The starting design is a 92-residue minibinder directed at a DUF1963 domain-containing protein, and the model cannot place it on that target with any confidence. All structures and outcomes here are computed, so they are plausible forecasts that no experiment has checked.

Target sequence: MYESSLLTPDSLGDLLGLFDFGNGCVTRVHIDDPFTPGGATARVLVDARDREHGWPWIPVEFTMTGLQDYRAEHGKGFSGMLYFDPVLSRFTDETYGDLFYLDFDPVDGPGAYEPVDAGDVVGRSQCFFAAERCSWRALPPTDSPRLRLIGNV

Starting design: MITKKLRFELDKTAIKAKNKLVVALTGEDEEIILIYKMVDSSTEIDEEVRKLILIDYYLFEYPDAKEVEVESELVDSDEDSDIFDVTVTIYN

Computed backbone of the complex, before any changes:
């Protein structure tokens, strides 16, 4: 089990230096206590390529605690596919204070797409998480022999 | 031994359009679980495949488990989705 690292807008570049999320896929979203404002936790698995170890696909787990708002659409709105690296922003919400908005459905990559307020994320993204704290960790590649029945991601 | 009772929804529209399996689970512990799997359009998602998806998920969540058993029963079906009642038993 790998150690988690804090994720902020300032540290996002470190994560993107280690992994390429382009053409990756959100594979799992798990929300604990989804109806408890400020007490909910999201865990999101994303397949990304490991720049440091020869570009294998590996799962990266994002954990969002103090989750105040989120959208995880399925079907026609969001397929799980990432065309761009995720974008992370920090905005002050009038009700909940400072929150981090992690967007897995950005219109462009970090630096090219810079939301100016929470409404830019909430009003558009089909997969975002607004939380008090974000962290990430790399997980070992899945070794399950049973995954061969379900196509490759 | 941990027993979880869940409602599994298989979204058939996402499979047809995107070659992905979308799973939305709600359980007695008030959790939401979405699983996206890339499958080709010829893959049949039958009872055996559904059980494997859930077994793999719970072995990931409980790495010290010796065995995971899944029982499911179809409780509703239409053009867009199948809904199953699921019992997952996790053995340490």
């Amino acid at each position: 089990m790998y150690e988690s690292s804090l994720l902020t807008p300032d540290s996002l570049g470190d994560l993107l230096g280690l992994f390429d999320f382009g053409n990756g896929c959100v594979t799992r979203v798990h929300i604990d206590d989804p109806f408890t404002p400020g007490g909910a936790t999201a865990r999101v698995l994303v397949d990304a390529r490991d720049r440091e170890h020869g570009w294998p696909w590996i799962p990266v787990e994002f954990t969002m605690t103090g989750l105040q708002d989120y959208r995880a659409e399925h079907g026609k709105g969001f397929s799980g596919m990432l065309y761009f690296d995720p974008v992370l922003s920090r905005f002050t919400d009038e009700t909940y204070g400072d929150l981090f908005y992690l967007d897995f459905d950005p219109v462009d990559g970090p630096g090219a797409y810079e939301p100016v307020d929470a409404g830019d994320v909430v009003g558009r993204s089909q997969c975002f998480f607004a939380a008090e704290r974000c962290s990430w960790r790399a997980l070992p590649p899945t070794d399950s022999p049973r995954l061969r029945l379900i196509g490759n991601v | 031994m941990i027993t979880k009772k869940l409602r599994f929804e298989l979204d058939k529209t996402a499979i047809k359009a995107k070659n992905k399996l979308v799973v939305a689970l709600t359980g007695e512990d008030e959790e939401i679980i979405l699983i996206y799997k890339m499958v080709d359009s010829s893959t049949e998602i039958d009872e055996e495949v559904r059980k494997l998806i859930l077994i793999d998920y719970y072995l990931f969540e409980y790495p010290d488990a010796k065995e995971v058993e899944v029982e499911s029963e179809l409780v509703d079906s239409d053009e867009d989705s199948d809904i199953f009642d699921v019992t997952v038993t996790i053995y340490n």

The first variant changes the binder's E to R at position 30, in its third strand, and E to D at position 61, in its second helix. Against the starting design, it is predicted to be worse. One edit reverses a charge and the other shortens an acidic side chain. Neither design has a reliable placement, so there are no contacts to explain the loss, and both edits are dropped.

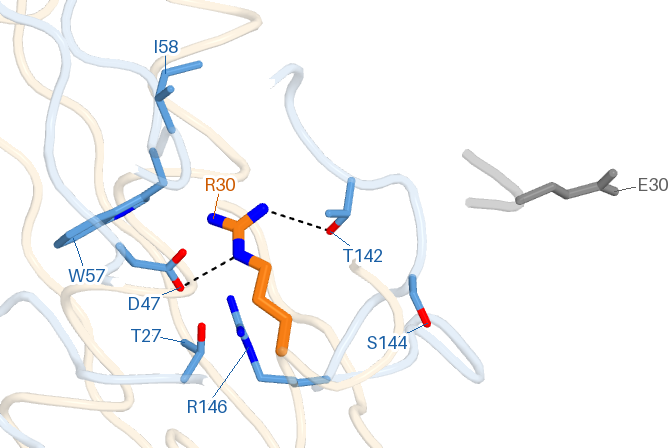
E to R at position 30 near target T27, D47 and R146, with the old binder laid onto the new pose; in close-ups the old side chain is gray, the new one orange and target residues blue. Only one of the repeated predictions is pictured each time, with dashes for its possible hydrogen bonds; the description keeps to bonds found in a majority of the models.

If we introduce D to E at position 56 and Y to Q at position 57, what we see is looser predicted binding. These neighbours in the second helix gain a longer acid and lose an aromatic ring. The binder's position remains uncertain, and neither edit can be singled out. The starting design stays the running best.

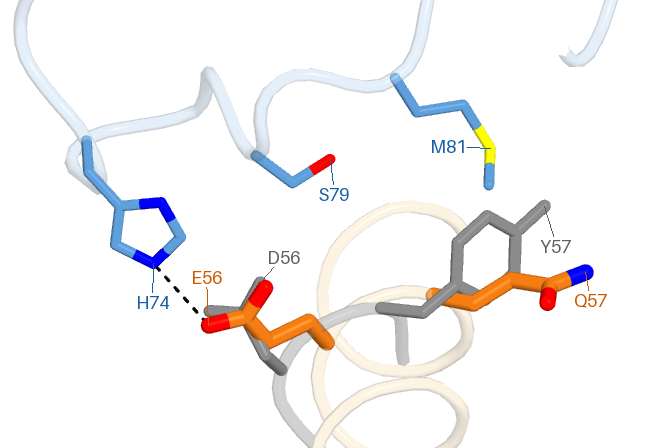
D to E at position 56 and Y to Q at position 57, with target H74, S79 and M81 and the old binder laid onto the new pose.

Next is E to R at position 61, alone. Predicted affinity for the target worsens. The edit puts a positive charge in place of a negative one on the second helix, but without a dependable pose the cost cannot be traced to any target residue. E61 stays.

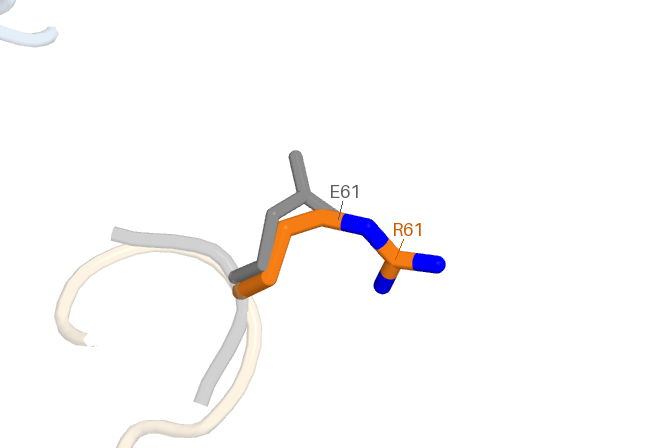
E to R at position 61, with the old binder laid onto the new pose and no target residue close enough to draw.

Against the running best, I to V at position 53 is predicted to be worse. Valine keeps the branched, hydrophobic character of this second-helix residue with one carbon fewer. The binder still has no settled place on the target, so contacts offer no explanation, and I53 is retained.

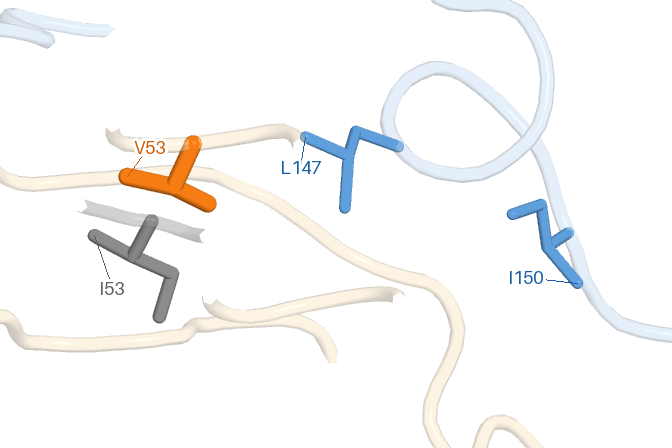
I to V at position 53, with target L147 and I150.

With K to N at position 18 and K to P at position 37, we see much tighter predicted binding. The binder now takes a definite pose. N18, in the first helix, rests against target S79, while P37, in the third strand, makes no lasting contact with the target.

Removing two positive charges may ease the approach to a surface that includes target R28 and R146, and proline may also restrict the shape of the strand's end. The edits arrive together, so neither can take the credit. Both are carried forward in the new running best.

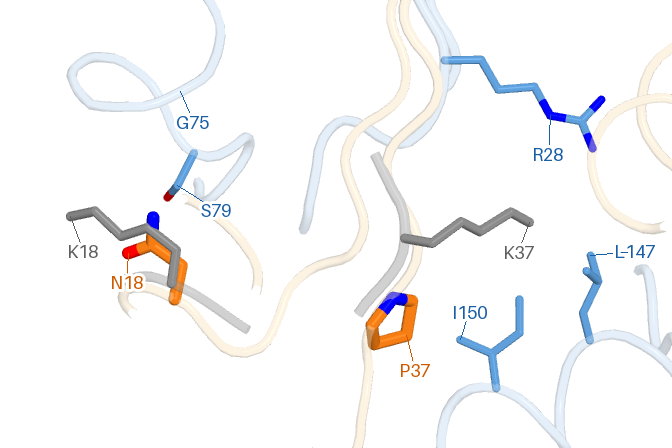
K to N at position 18 and K to P at position 37, with target R28, G75, S79, L147 and I150.

The next variant carries E to I at position 31 and D to N at position 46. Predicted affinity improves. The binder's E31, in the third strand, has a backbone hydrogen bond to target I31, lies against that residue and target P34, and hydrogen bonds to target Y70. Isoleucine gives up the Y70 bond and keeps the rest. N46, in a loop, stays clear of the target as the aspartate does, and binder V39 moves from target G151 to I150.

A hydrophobic, strand-favouring side chain plausibly suits this nonpolar patch better than an acid, though the edit at 46 may contribute too. Both join the running best.

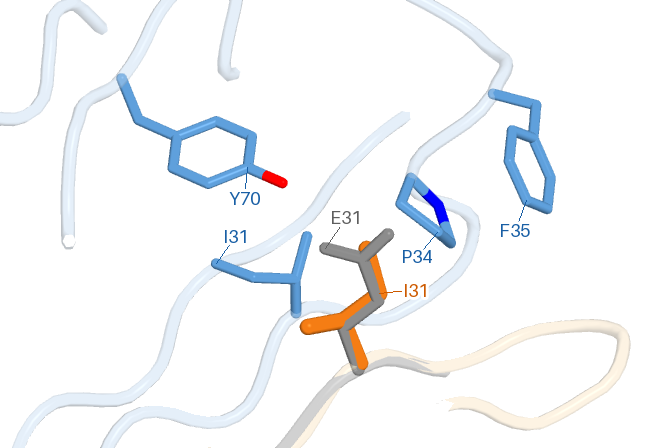
E to I at position 31, with target I31, P34, F35 and Y70.

Compared with that design, N to G at position 19 together with I to P at position 31 is predicted to be far worse. The model can no longer settle on a pose. Binder N19 is a loop residue with no regular target contact, whereas binder I31 pairs its backbone with the target's. Proline lacks an amide hydrogen and fits poorly in a paired strand, making it the likelier cause, although glycine could also loosen the loop. Neither edit is kept.

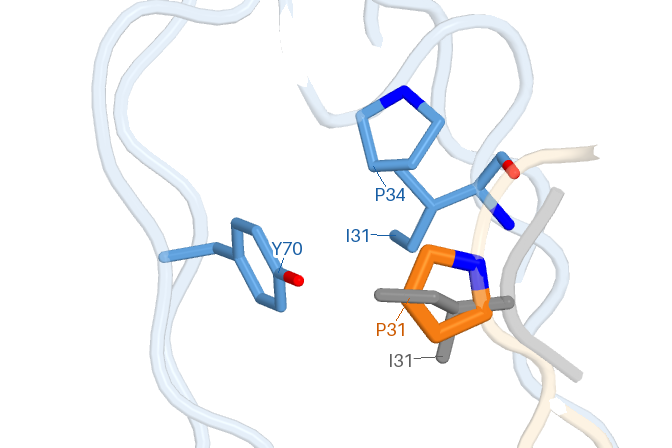
I to P at position 31, with target I31, P34 and Y70 and the variant laid onto the earlier design's pose.

If we introduce L to Y at position 52, we can expect tighter binding. In the binder's second helix, leucine simply touches target R146. Tyrosine hydrogen bonds to the backbone of R146 and lies against target L147. Nearby, binder Y36 picks up target P145 and binder F60 picks up target D143, while binder I53 loses target I150.

The likely advantage is that tyrosine offers this target loop both a ring for its nonpolar surface and a hydroxyl for its backbone. This variant becomes the running best.

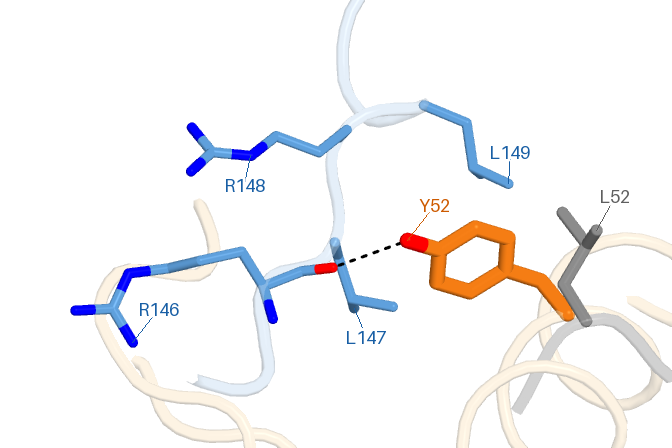
L to Y at position 52, with target R146, L147, R148 and L149.

Next come Y to W at position 36 and P to V at position 37. Predicted affinity worsens sharply, and the pose shifts. Binder Y36 sits against target P145, R146 and L147, but W36 lies instead by target V26 through V29 and G80, with a backbone hydrogen bond to T27. Binder P37 only grazes the target, and V37 has no persistent contact.

Binder D11 and V22 gain target H74, but binder K20 loses target C25 and S79, and binder D29 loses its backbone bond to target D33. This looks like a strand slipping out of register, for which the larger ring, the missing proline or both could be responsible. Both edits are discarded.

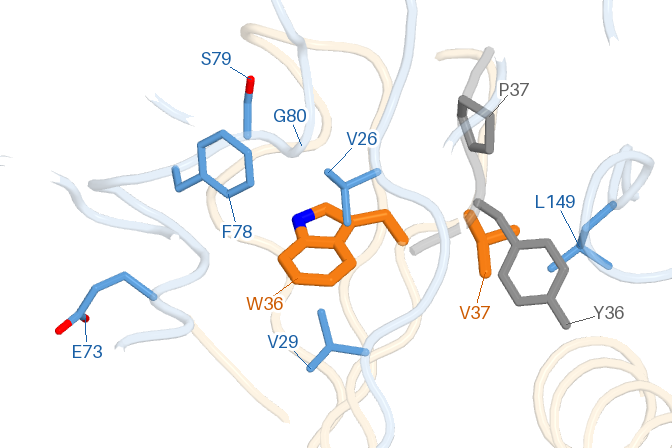
Y to W at position 36 and P to V at position 37, with target V26, V29, F78, S79 and G80 and the old binder laid onto the new pose.

Set against the running best, D to E at position 29 with I to L at position 32 is predicted to be far worse. The binder's loop residue 29 keeps its backbone bond to target D33 and no longer holds its negative charge close to that aspartate. In the third strand, L32 touches target H30 just as I32 does, though binder E30 stops resting against that histidine.

These small changes do not account well for so large a loss. Leucine's weaker preference for strands may matter, but the pair does not isolate it. The running best is unchanged.

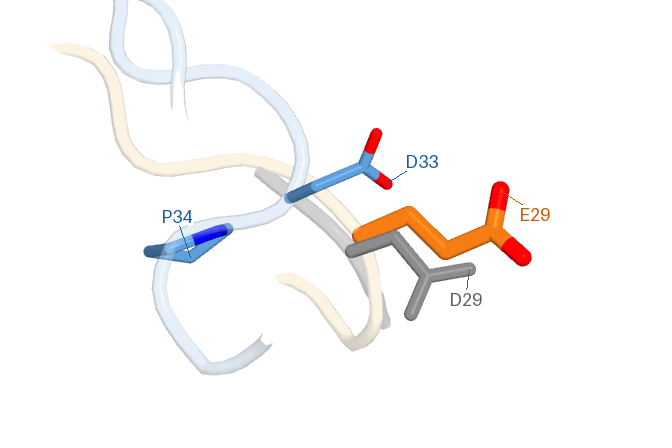
D to E at position 29, with target D33 and P34.

With I to R at position 32 alone, we see much looser predicted binding. Binder I32 lies against target H30, and with arginine there the model finds no trustworthy pose. Together with the leucine variant, this suggests that the position needs isoleucine's compact shape, branched close to the backbone, and that hydrophobicity alone may not suffice. I32 stays.

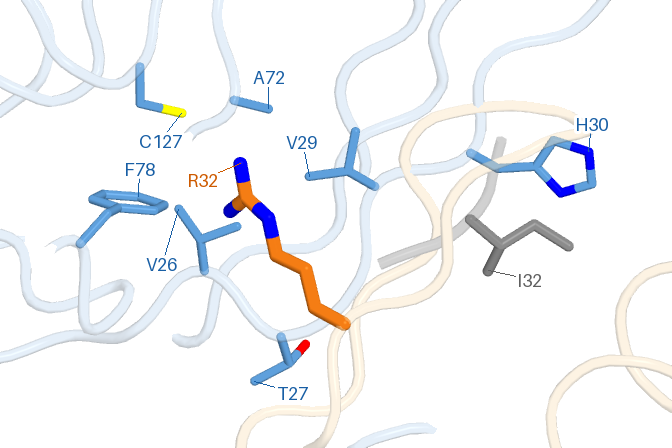
I to R at position 32, with target V29, H30, A72 and F78 and the variant laid onto the earlier design's pose.

The following variant has I to N at position 31 and I to Q at position 32. Predicted affinity falls steeply. The two binder isoleucines supply a backbone bond to target I31 and contacts with target P34 and H30, and with amides in their place the pose becomes uncertain.

Polarity at 31 is unlikely to be the whole reason, since glutamate there supports the pairing in an earlier design. Losing two adjacent strand-favouring residues may be what undoes it. Neither edit is carried forward.

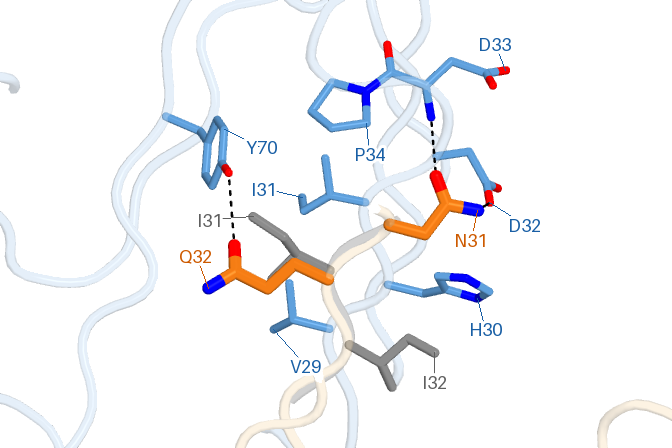
I to N at position 31 and I to Q at position 32, with target H30, I31, P34 and Y70.

Relative to the running best, E to R at position 9 with L to P at position 34 is predicted to be far worse. Binder E9, in the first strand, only brushes target H74, while binder L34, in the third, leans on target R28. The variant has no well-defined placement. A proline in the middle of the pairing strand probably distorts it, though the charge reversal cannot be excluded. Both edits are dropped.

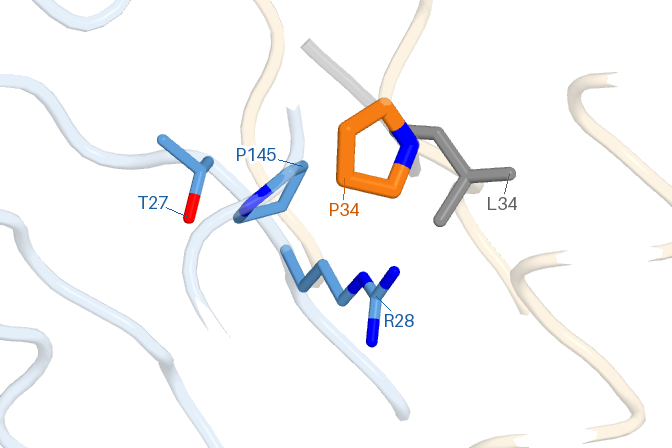
L to P at position 34, with target T27, R28 and P145 and the variant laid onto the earlier design's pose.

If we introduce Y to R at position 52, what we see is far looser predicted binding. Arginine makes no stable target contact, so the hydrogen bond to the target's R146 backbone and the contact with L147 both go. Binder D56 also loses its salt bridge to target R28, binder K20 loses target C25, and binder E30 no longer rests on target H30. Binder V22 gains target H74.

A positive side chain is probably unwelcome beside target R146 and R148, where neutral leucine and tyrosine both make contact. Y52 is retained.

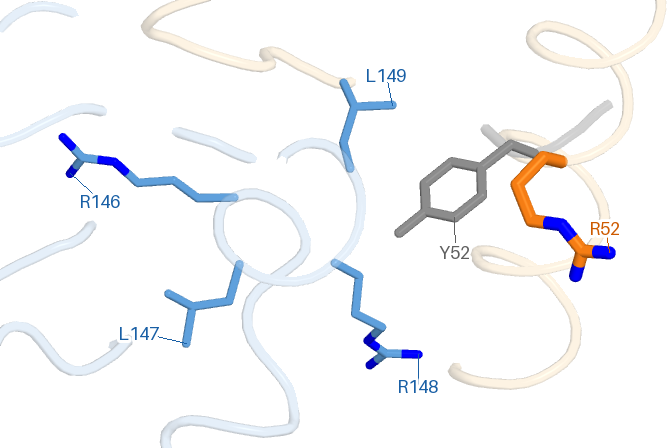
Y to R at position 52, with target R146, L147, R148 and L149.

Next is K to A at position 20. Predicted affinity worsens. From the binder's second strand, lysine reaches across target C25 and S79 and hydrogen bonds to the S79 backbone. Alanine keeps only a contact with S79. Binder V22 gains target H74 and binder P37 gains target C25, but these apparently do not make up for the lysine's reach and hydrogen bond. K20 stays.

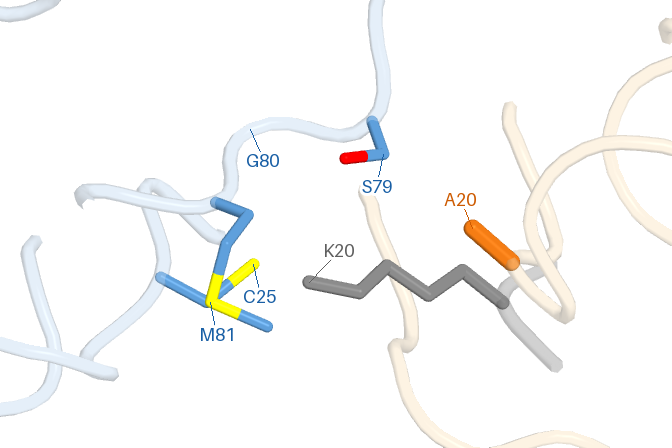
K to A at position 20, with target C25, S79, G80 and M81.

The best design overall is the variant that introduces L to Y at position 52. It also carries K to N at position 18, E to I at position 31, K to P at position 37 and D to N at position 46. It is predicted to be far better than the start, with a confidently modelled interface.

Final design: MITKKLRFELDKTAIKANNKLVVALTGEDEIIILIYPMVDSSTEINEEVRKYILIDYYLFEYPDAKEVEVESELVDSDEDSDIFDVTVTIYN

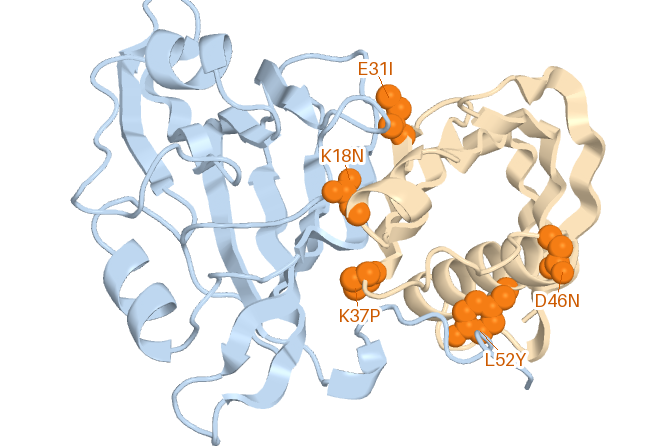
The whole final complex, with the target pale blue, the binder pale orange and the side chains that differ from the start as orange spheres.

The predictions favor a binder that pairs a strand with the target's, with backbone hydrogen bonds from binder D29, I31, I33 and I35 to target D33, I31, V29 and T27, respectively. The side chains along this strand are best kept hydrophobic, with isoleucine at 31 and 32 and leucine at 34. Beyond them, binder Y36 covers target P145 to L147, followed by proline at 37.

On the second helix, the model favors tyrosine at 52 against the target's R146 backbone and L147. Binder D56 and E61 form salt bridges with target R28 and R43, while binder Y57 and F60 flank R28, although these contacts are not tested singly in the settled pose. Near target S79, the favored residues are a long hydrogen-bond donor at binder position 20 and, less certainly, asparagine at 18.

The predictions argue against arginine at binder positions 32, 52 and 61, and against shortening the side chains at 20 and 53. On the evidence of paired edits, they also disfavor proline at 31 or 34, amides at both 31 and 32, and tryptophan at 36 with valine at 37. Even conservative swaps along the pairing strand deserve caution.